The target is a bacterial ASCH domain-containing protein: MKALSIKQPWATLIANGIKTLEVRSWKVNYRGPLVIVSSKQPNRIALEEHGLENAPNGVTIALVDLFNVREGRRQDKKAALVDPTGKYVWEMRMIQKLPAVPVKGRLGFYDLPVGVARKCGLTSGA

The starting binder is a nanobody, numbered sequentially along its chain: QVQLVESGGGLVQAGGSLRLSCAASGSFSIILWAGWYRQAPGKERELVAAIYLDGSPYYADSVKGRFTISRDNAKNTVYLQMNSLKPEDTAVYYCNFIVRFRIGGRNRVILYWGKGTPVTVSS

Folding the sequences together gives this model.
């Protein structure tokens, strides 16, 4: 199961459907199910601006569908909550909110540890 | 246990149509999400269409307007109607279901992959 670490409040805003575009300077070829994990260090200014000071850090947040990655455009600002011009936007839609399970020291795009996936109630059949 | 069975592939002439089916057998609460992927020889697997719990679809740009995804919850089946087929659509097509179970009062989310169904579009 692939995972992406995202700073709060952006991880919670994705889980709530308010943010549908994640902004990165880099891209991946992967498309499909993706676990959103909140980073240990939040964006504190954005937490206050969005009223999300209590959003959990360093834990699993949601299972999303990463269905597209493309170049960001200025008109994407509303969906991304930042101006993504000159960067990539990762287009996401929430599938299922997850229980908060701690995730140790991982950054960026990675394979979710099997123990974390199991504690979230996520498995692969066959 | 859930098993996915793909069907409806085969050989078709360019401009023709095929309807792929992916049927899930077994006990589960609901299909949260289903996707059709394709993989041509020497290429990476790509998502071509998806359908969400609310029935809304996603389509890759390469298939928009030609492919239609739908679901029949009574039959636990997801369909991919492929019209105006092109040789570039030649690939093995895979279905992927994300299903939710309720076991012992807890939700579990399980991903299942089909084994694949070949589609060949000739000129």
């Amino acid at each position: 199961m692939k995972a992406l670490s995202i700073k709060q409040p952006w991880a919670t805003l994705i889980a709530n459907g308010i943010k549908t575009l994640e902004v990165r300077s880099w891209k991946v070829n992967y498309r499909g199910p993706l676990v959103i994990v909140s980073s240990k260090q939040p964006n504190r200014i954005a937490l206050e601006e969005h009223g999300l000071e209590n959003a959990p850090n360093g834990v699993t947040i949601a299972l999303v569908d990463l269905f597209n990655v493309r170049e960001g455009r200025r008109q994407d600002k509303k969906a991304a909550l930042v101006d993504p011009t000159g960067k990539y936007v990762w287009e996401m839609r929430m599938i299922q909110k997850l229980p908060a399970v701690p995730v140790k020291g991982r950054l960026g795009f990675y394979d979710l540890p099997v123990g974390v996936a199991r504690k979230c109630g996520l498995t692969s059949g066959a | 246990q859930v098993q996915l069975v793909e069907s409806g592939g085969g050989l078709v002439q360019a401009g023709g149509s095929l309807r792929l089916s992916c049927a899930a057998s077994g006990s589960f609460s609901i299909i949260l999400w289903a996707g059709w992927y394709r993989q041509a020889p020497g290429k990476e697997r790509e998502l071509v269409a998806a359908i969400y719990l609310d029935g809304s679809p996603y389509y890759a740009d390469s298939v928009k307007g030609r492919f239609t995804i739908s679901r029949d919850n009574a039959k636990n089946t997801v369909y991919l109607q492929m019209n105006s087929l092109k040789p570039e659509d030649t690939a093995v097509y895979y279905c992927n279901f994300i299903v939710r179970f309720r076991i012992g009062g807890r939700n579990r989310v399980i991903l299942y992959w089909g084994k694949g169904t070949p589609v060949t579009v000739s000129s």

All structures and outcomes here are computed rather than measured.

Problem: Would Y58S and Y112W strengthen the binder's grip on the target?

Solution: Yes, predicted binding strengthens, and this design becomes the parent for the next trial. In CDR2, Ser58 gives up tyrosine's packing and backbone hydrogen bond with target Phe67. In CDR3, Trp112 rests against target Gly125, as tyrosine did. These contacts do not explain the gain.

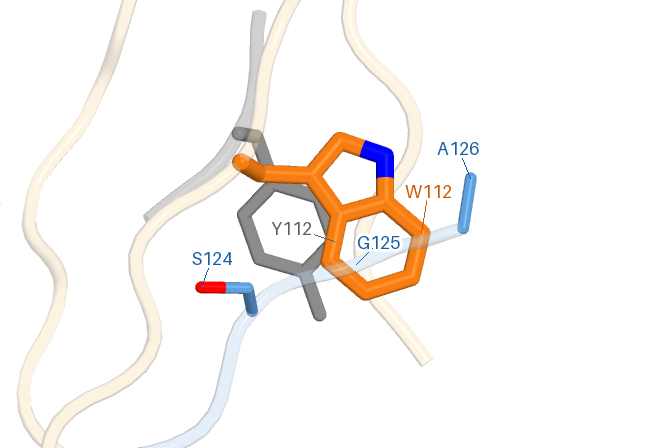
Y112W beside target Ser124, Gly125 and Ala126, with the old side chain gray, the new one orange and target residues blue. These views use one predicted model apiece and draw its polar contacts as dashes; the description keeps to bonds found in a majority of the models.

Problem: Do S56G, S58I and L111Y reduce binding?

Solution: Yes, predicted binding falls sharply, so the parent stays. No reliable bound arrangement emerges. The parent's Leu111 lies against target Met1 and Pro33, where tyrosine may be too bulky, but any of the three substitutions could be responsible.

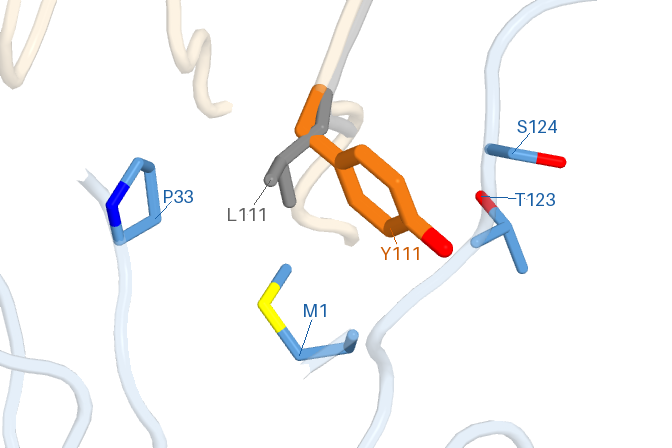
L111Y near target Met1 and Pro33.

Problem: Should S56E and I110L go into affinity maturation?

Solution: They are optional; predicted binding seems unaffected, and neither is kept. Binder Glu56 touches target Arg93 but loses serine's hydrogen bond and forms no salt bridge. Binder Leu110 adds packing against target Thr123 and Ser124, with no net benefit.

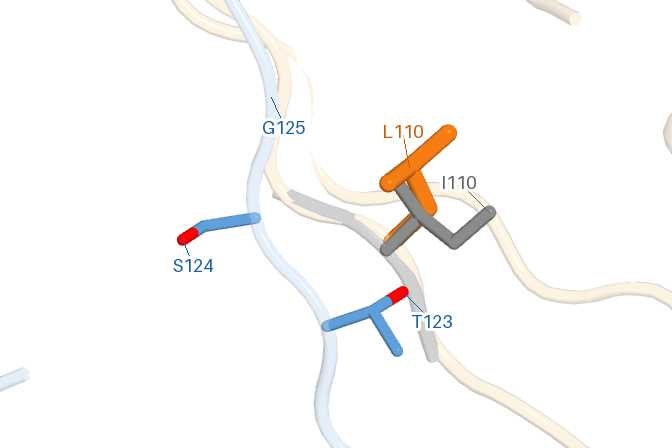
I110L beside target Thr123 and Ser124.

Problem: True or false: L32F with W33R strengthens binding.

Solution: False; modelled binding gets weaker, and the parent stands. In CDR1, Arg33 forms a salt bridge with target Asp65 but loses tryptophan's packing on Pro33, Asp65 and Ile95. The larger Phe32 reaches target Gln96, which loses its hydrogen bond to binder Arg100. Either change could account for the drop.

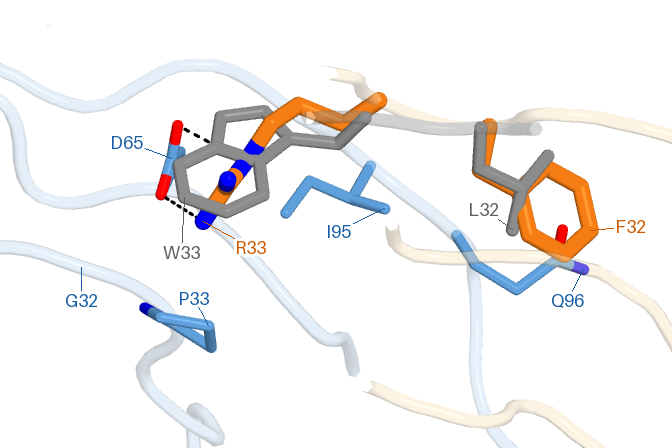
W33R and L32F near target Pro33, Asp65, Ile95 and Gln96.

Problem: What would you expect from N96Y and L111A?

Solution: Expect roughly unchanged binding, and the same parent. Binder Tyr96 settles against target Pro33, perhaps replacing packing lost with the leucine. Binder Ala111 keeps the backbone hydrogen bonds to target Thr123 and Gly125, which need no large side chain.

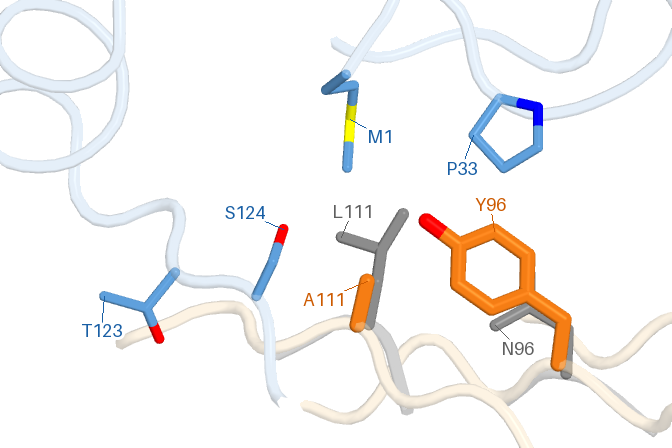
L111A and N96Y near target Met1 and Pro33.

Problem: Would Y52H and I110H tighten the grip?

Solution: No, predicted binding stays roughly where it was, and both are dropped. Binder His110 gains a hydrogen bond to target Thr123. In CDR2, His52 bonds to the backbone of target Met94 instead of to Asp65, while binder Asp54 and Ser56 lose their polar links to target Arg93. Gains and losses may cancel.

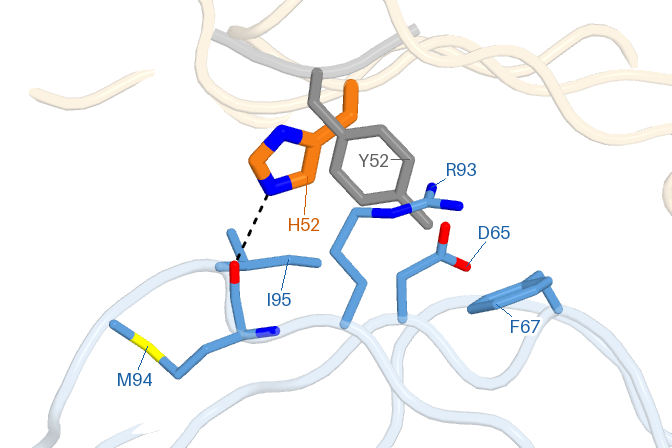
Y52H among target Asp65, Arg93 and Met94.

Problem: Do V109I, I110T and W112Y reduce binding?

Solution: No, they increase predicted binding and give a new parent. In CDR3, Ile109 keeps valine's backbone bonds and its contact with target Leu122, and also reaches target Gln96. Thr110 hydrogen-bonds to target Thr123 and touches Ser124, a plausible match of small polar side chains. Binder position 112 returns to tyrosine, still against target Gly125. The trial does not separate their contributions.

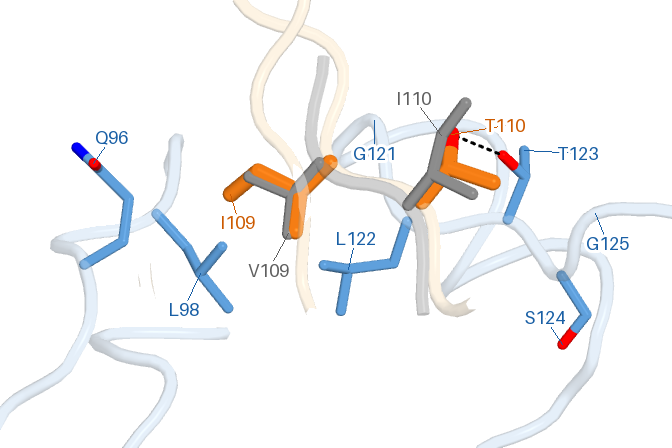
V109I and I110T along target Gln96, Leu122, Thr123 and Ser124.

Problem: Should W33R and I98V go into affinity maturation?

Solution: Yes; they seem to boost computed binding, and both join the parent. Binder Arg33 forms a salt bridge with target Asp65 and this time also packs against it and Ile95. The smaller Val98 in CDR3 keeps target Pro33 and trades Leu63 for Ile95. Framework Tyr37 and Leu47 regain contacts with target Arg31 and Phe67, respectively. Since W33R fared worse alongside L32F, its value probably depends on its neighbours.

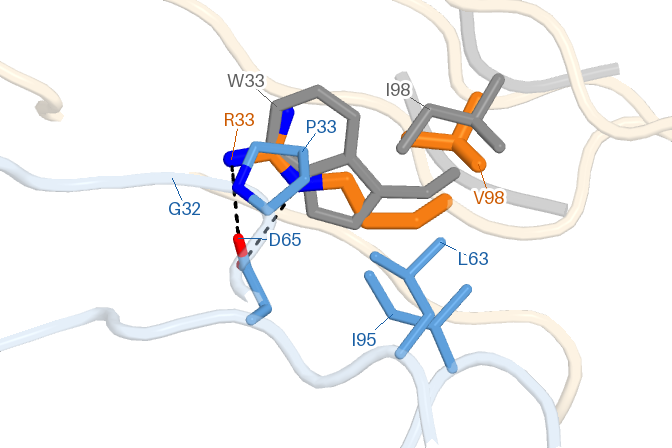
W33R and I98V near target Pro33, Leu63, Asp65 and Ile95.

Problem: True or false: L32F with R100K strengthens binding.

Solution: False; predicted binding gets much weaker, and the pair is discarded. Binder Phe32 again extends from target Ile95 to Gln96, while Lys100 in CDR3 loses arginine's hydrogen bond to that glutamine. Both trials containing L32F have fared worse, suggesting that the ring crowds this spot.

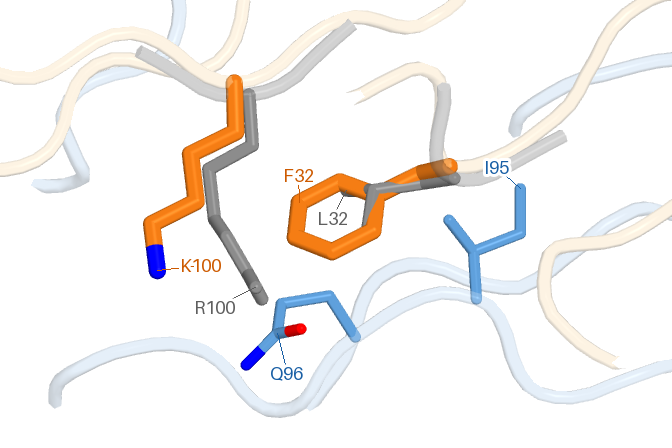
L32F and R100K beside target Ile95 and Gln96.

Problem: What would you expect if Y59F and R100S were applied?

Solution: Expect about the same binding, so the parent remains. Binder position 59 only grazes target Phe67 with either ring. Binder Ser100 loses the hydrogen bond to target Gln96, which suggests that this bond is dispensable.

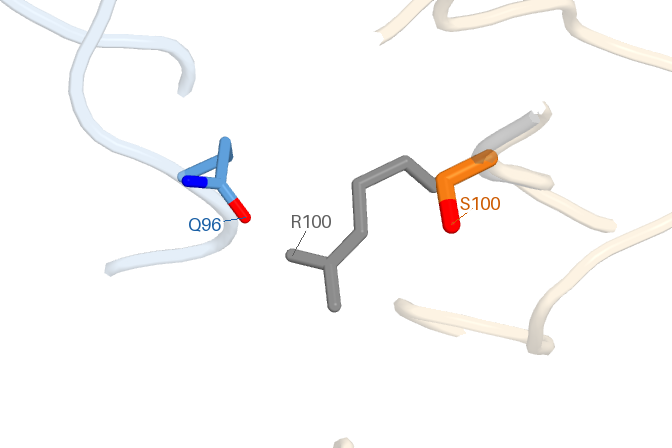
R100S near target Gln96.

Problem: Would S56R and Y59I strengthen the grip?

Solution: No, modelled binding hardly moves, and neither is carried forward. Binder Arg56 loses serine's hydrogen bond and only brushes the like-charged target Arg93. Binder Ile59 stays at the fringe of target Phe67.

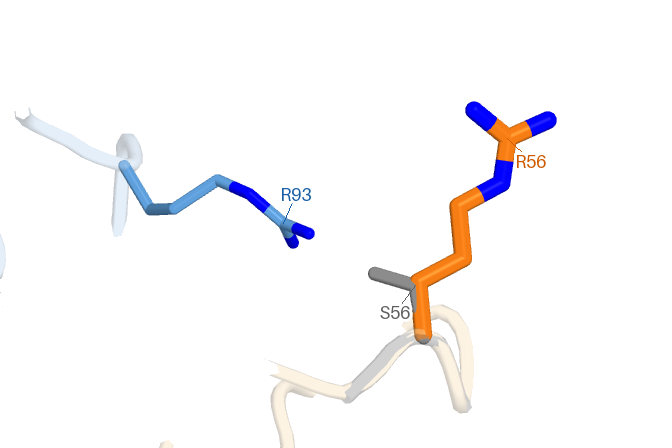
S56R beside target Arg93.

Problem: Do Y52A and I109S reduce binding?

Solution: Yes, they reduce predicted binding, and the parent is retained. Binder Ala52 still touches target Arg93 but loses both packing and a hydrogen bond with Asp65. Binder Ser109 keeps its backbone bonds and hydrogen-bonds to target Gln96, but no longer packs against it or Leu122. Lost side-chain bulk at either site is a likely cause.

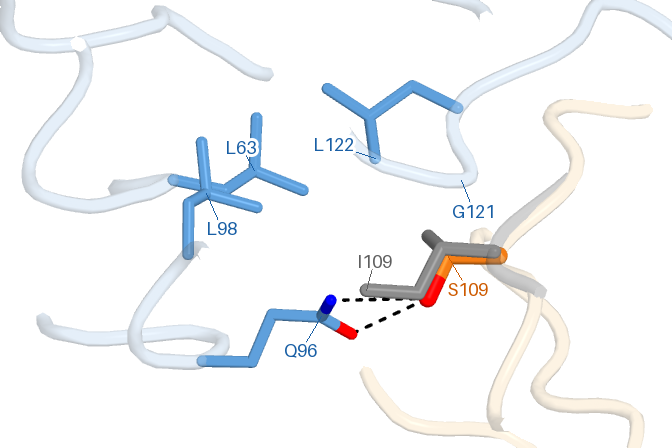
I109S near target Gln96, Gly121 and Leu122.

Problem: Should Y52L, R106P and R108L go into affinity maturation?

Solution: They are optional; computed binding seems unaffected, and they are left out. Binder Leu52 packs against target Asp65 and Arg93 without tyrosine's hydrogen bond, so filling this space may matter more than the hydroxyl. Binder positions 106 and 108 make little or no target contact before or after.

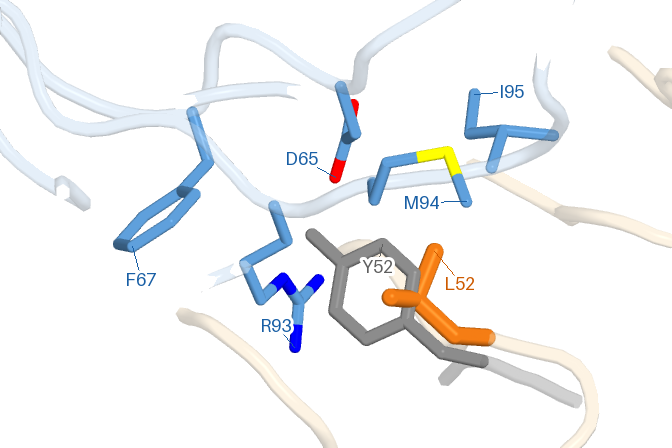
Y52L beside target Asp65 and Arg93.

Problem: True or false: Y59G with R100K strengthens binding.

Solution: False; predicted binding is essentially unchanged, and the parent stays. Binder Gly59 makes no lasting contact, while Lys100 keeps the hydrogen bond to target Gln96. Lysine is tolerated here, which points further toward L32F as the trouble in their earlier pairing.

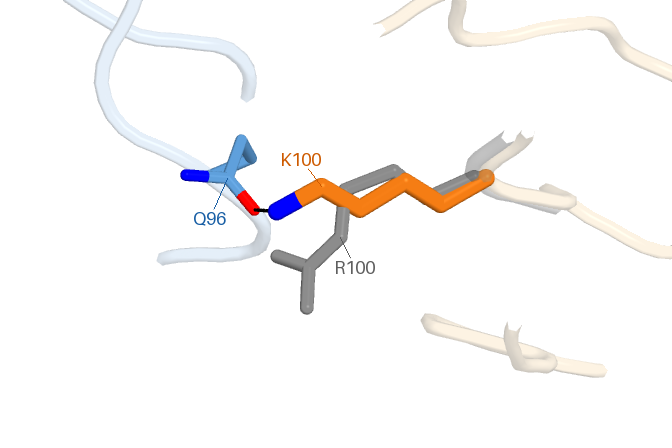
R100K near target Gln96.

Problem: What would you expect from R100K with T110V?

Solution: Expect little change in binding; neither is adopted. Binder Lys100 now only skims target Gln96. Binder Val110 resembles threonine in shape but lacks the hydroxyl to bond with target Thr123, so that bond also appears nonessential.

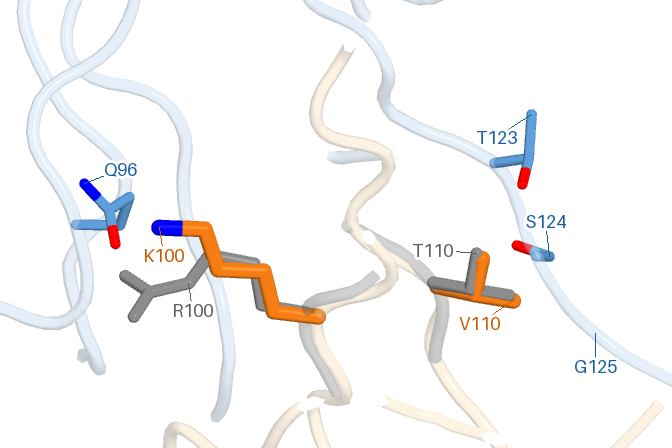
T110V and R100K near target Gln96, Thr123 and Ser124.

Problem: Would D54L, R108Q and Y112I tighten the grip?

Solution: No, predicted binding stays about level, leaving the parent in place. Binder Leu54 loses the salt bridge to target Arg93, but backbone hydrogen bonds link binder positions 54 and 56 to that residue, perhaps compensating. In CDR3, Gln108 gains packing on target Gly121, while Ile112 loses most contact with target Gly125.

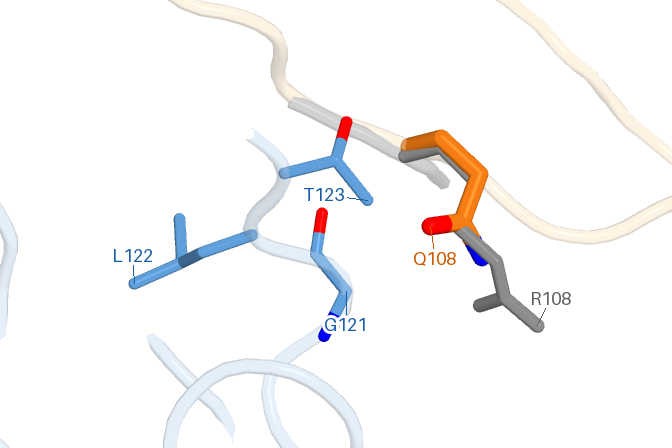
R108Q beside target Gly121, Leu122 and Thr123.

Problem: Do Y52L and Y59D reduce binding?

Solution: No, modelled binding holds, though the parent is not replaced. Binder Leu52 again lies against target Asp65 and Arg93, and binder Ser56 and Pro57 link to that arginine through backbone hydrogen bonds. Binder Asp59 has no stable contact, which may be why its charge is tolerated.

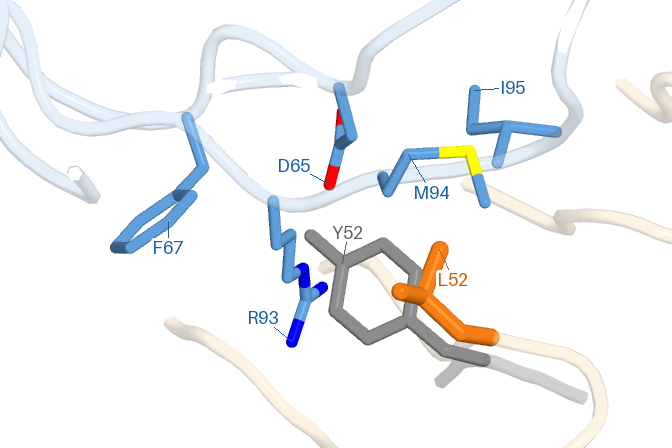
Y52L among target Asp65, Phe67 and Arg93.

The best design comes from the eighth trial. It carries W33R, Y58S, I98V, V109I and I110T, and is predicted to bind far better than the start, with a confidently modelled interface: QVQLVESGGGLVQAGGSLRLSCAASGSFSIILRAGWYRQAPGKERELVAAIYLDGSPSYADSVKGRFTISRDNAKNTVYLQMNSLKPEDTAVYYCNFVVRFRIGGRNRITLYWGKGTPVTVSS

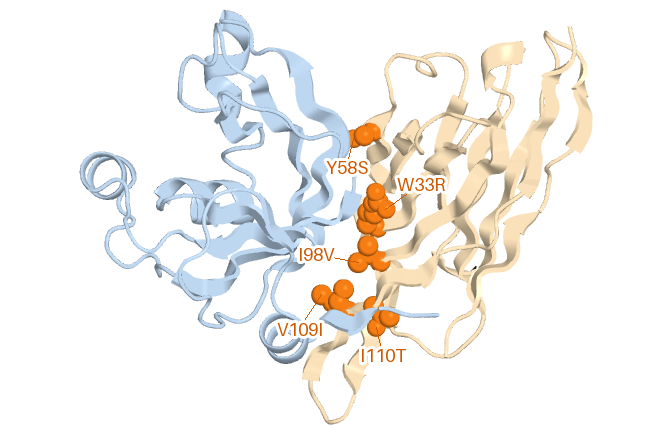
The final complex, with the target pale blue, the binder pale orange and side chains that differ from the start as orange spheres.

Against this target, the predictions favor a binder that covers the hydrophobic Pro33 and Ile95 while pairing with nearby Asp65. Binder Arg33 and Val98 do this together, beside Leu32. Binder position 52 suits tyrosine or leucine, large enough to span target Asp65 and Arg93, and a small serine suffices at binder position 58, against target Phe67.

In CDR3, they favor backbone pairing with the target stretch from Gly121 to Gly125, supported by a hydrophobic Ile109, threonine or valine at 110, and Leu111. Binder positions 54, 59 and 100 appear permissive, and no single side-chain hydrogen bond stands out as essential. The changes to avoid, each seen only in combination, are phenylalanine at binder position 32, shrinking 52 and 109 together, and the trio of S56G, S58I and L111Y.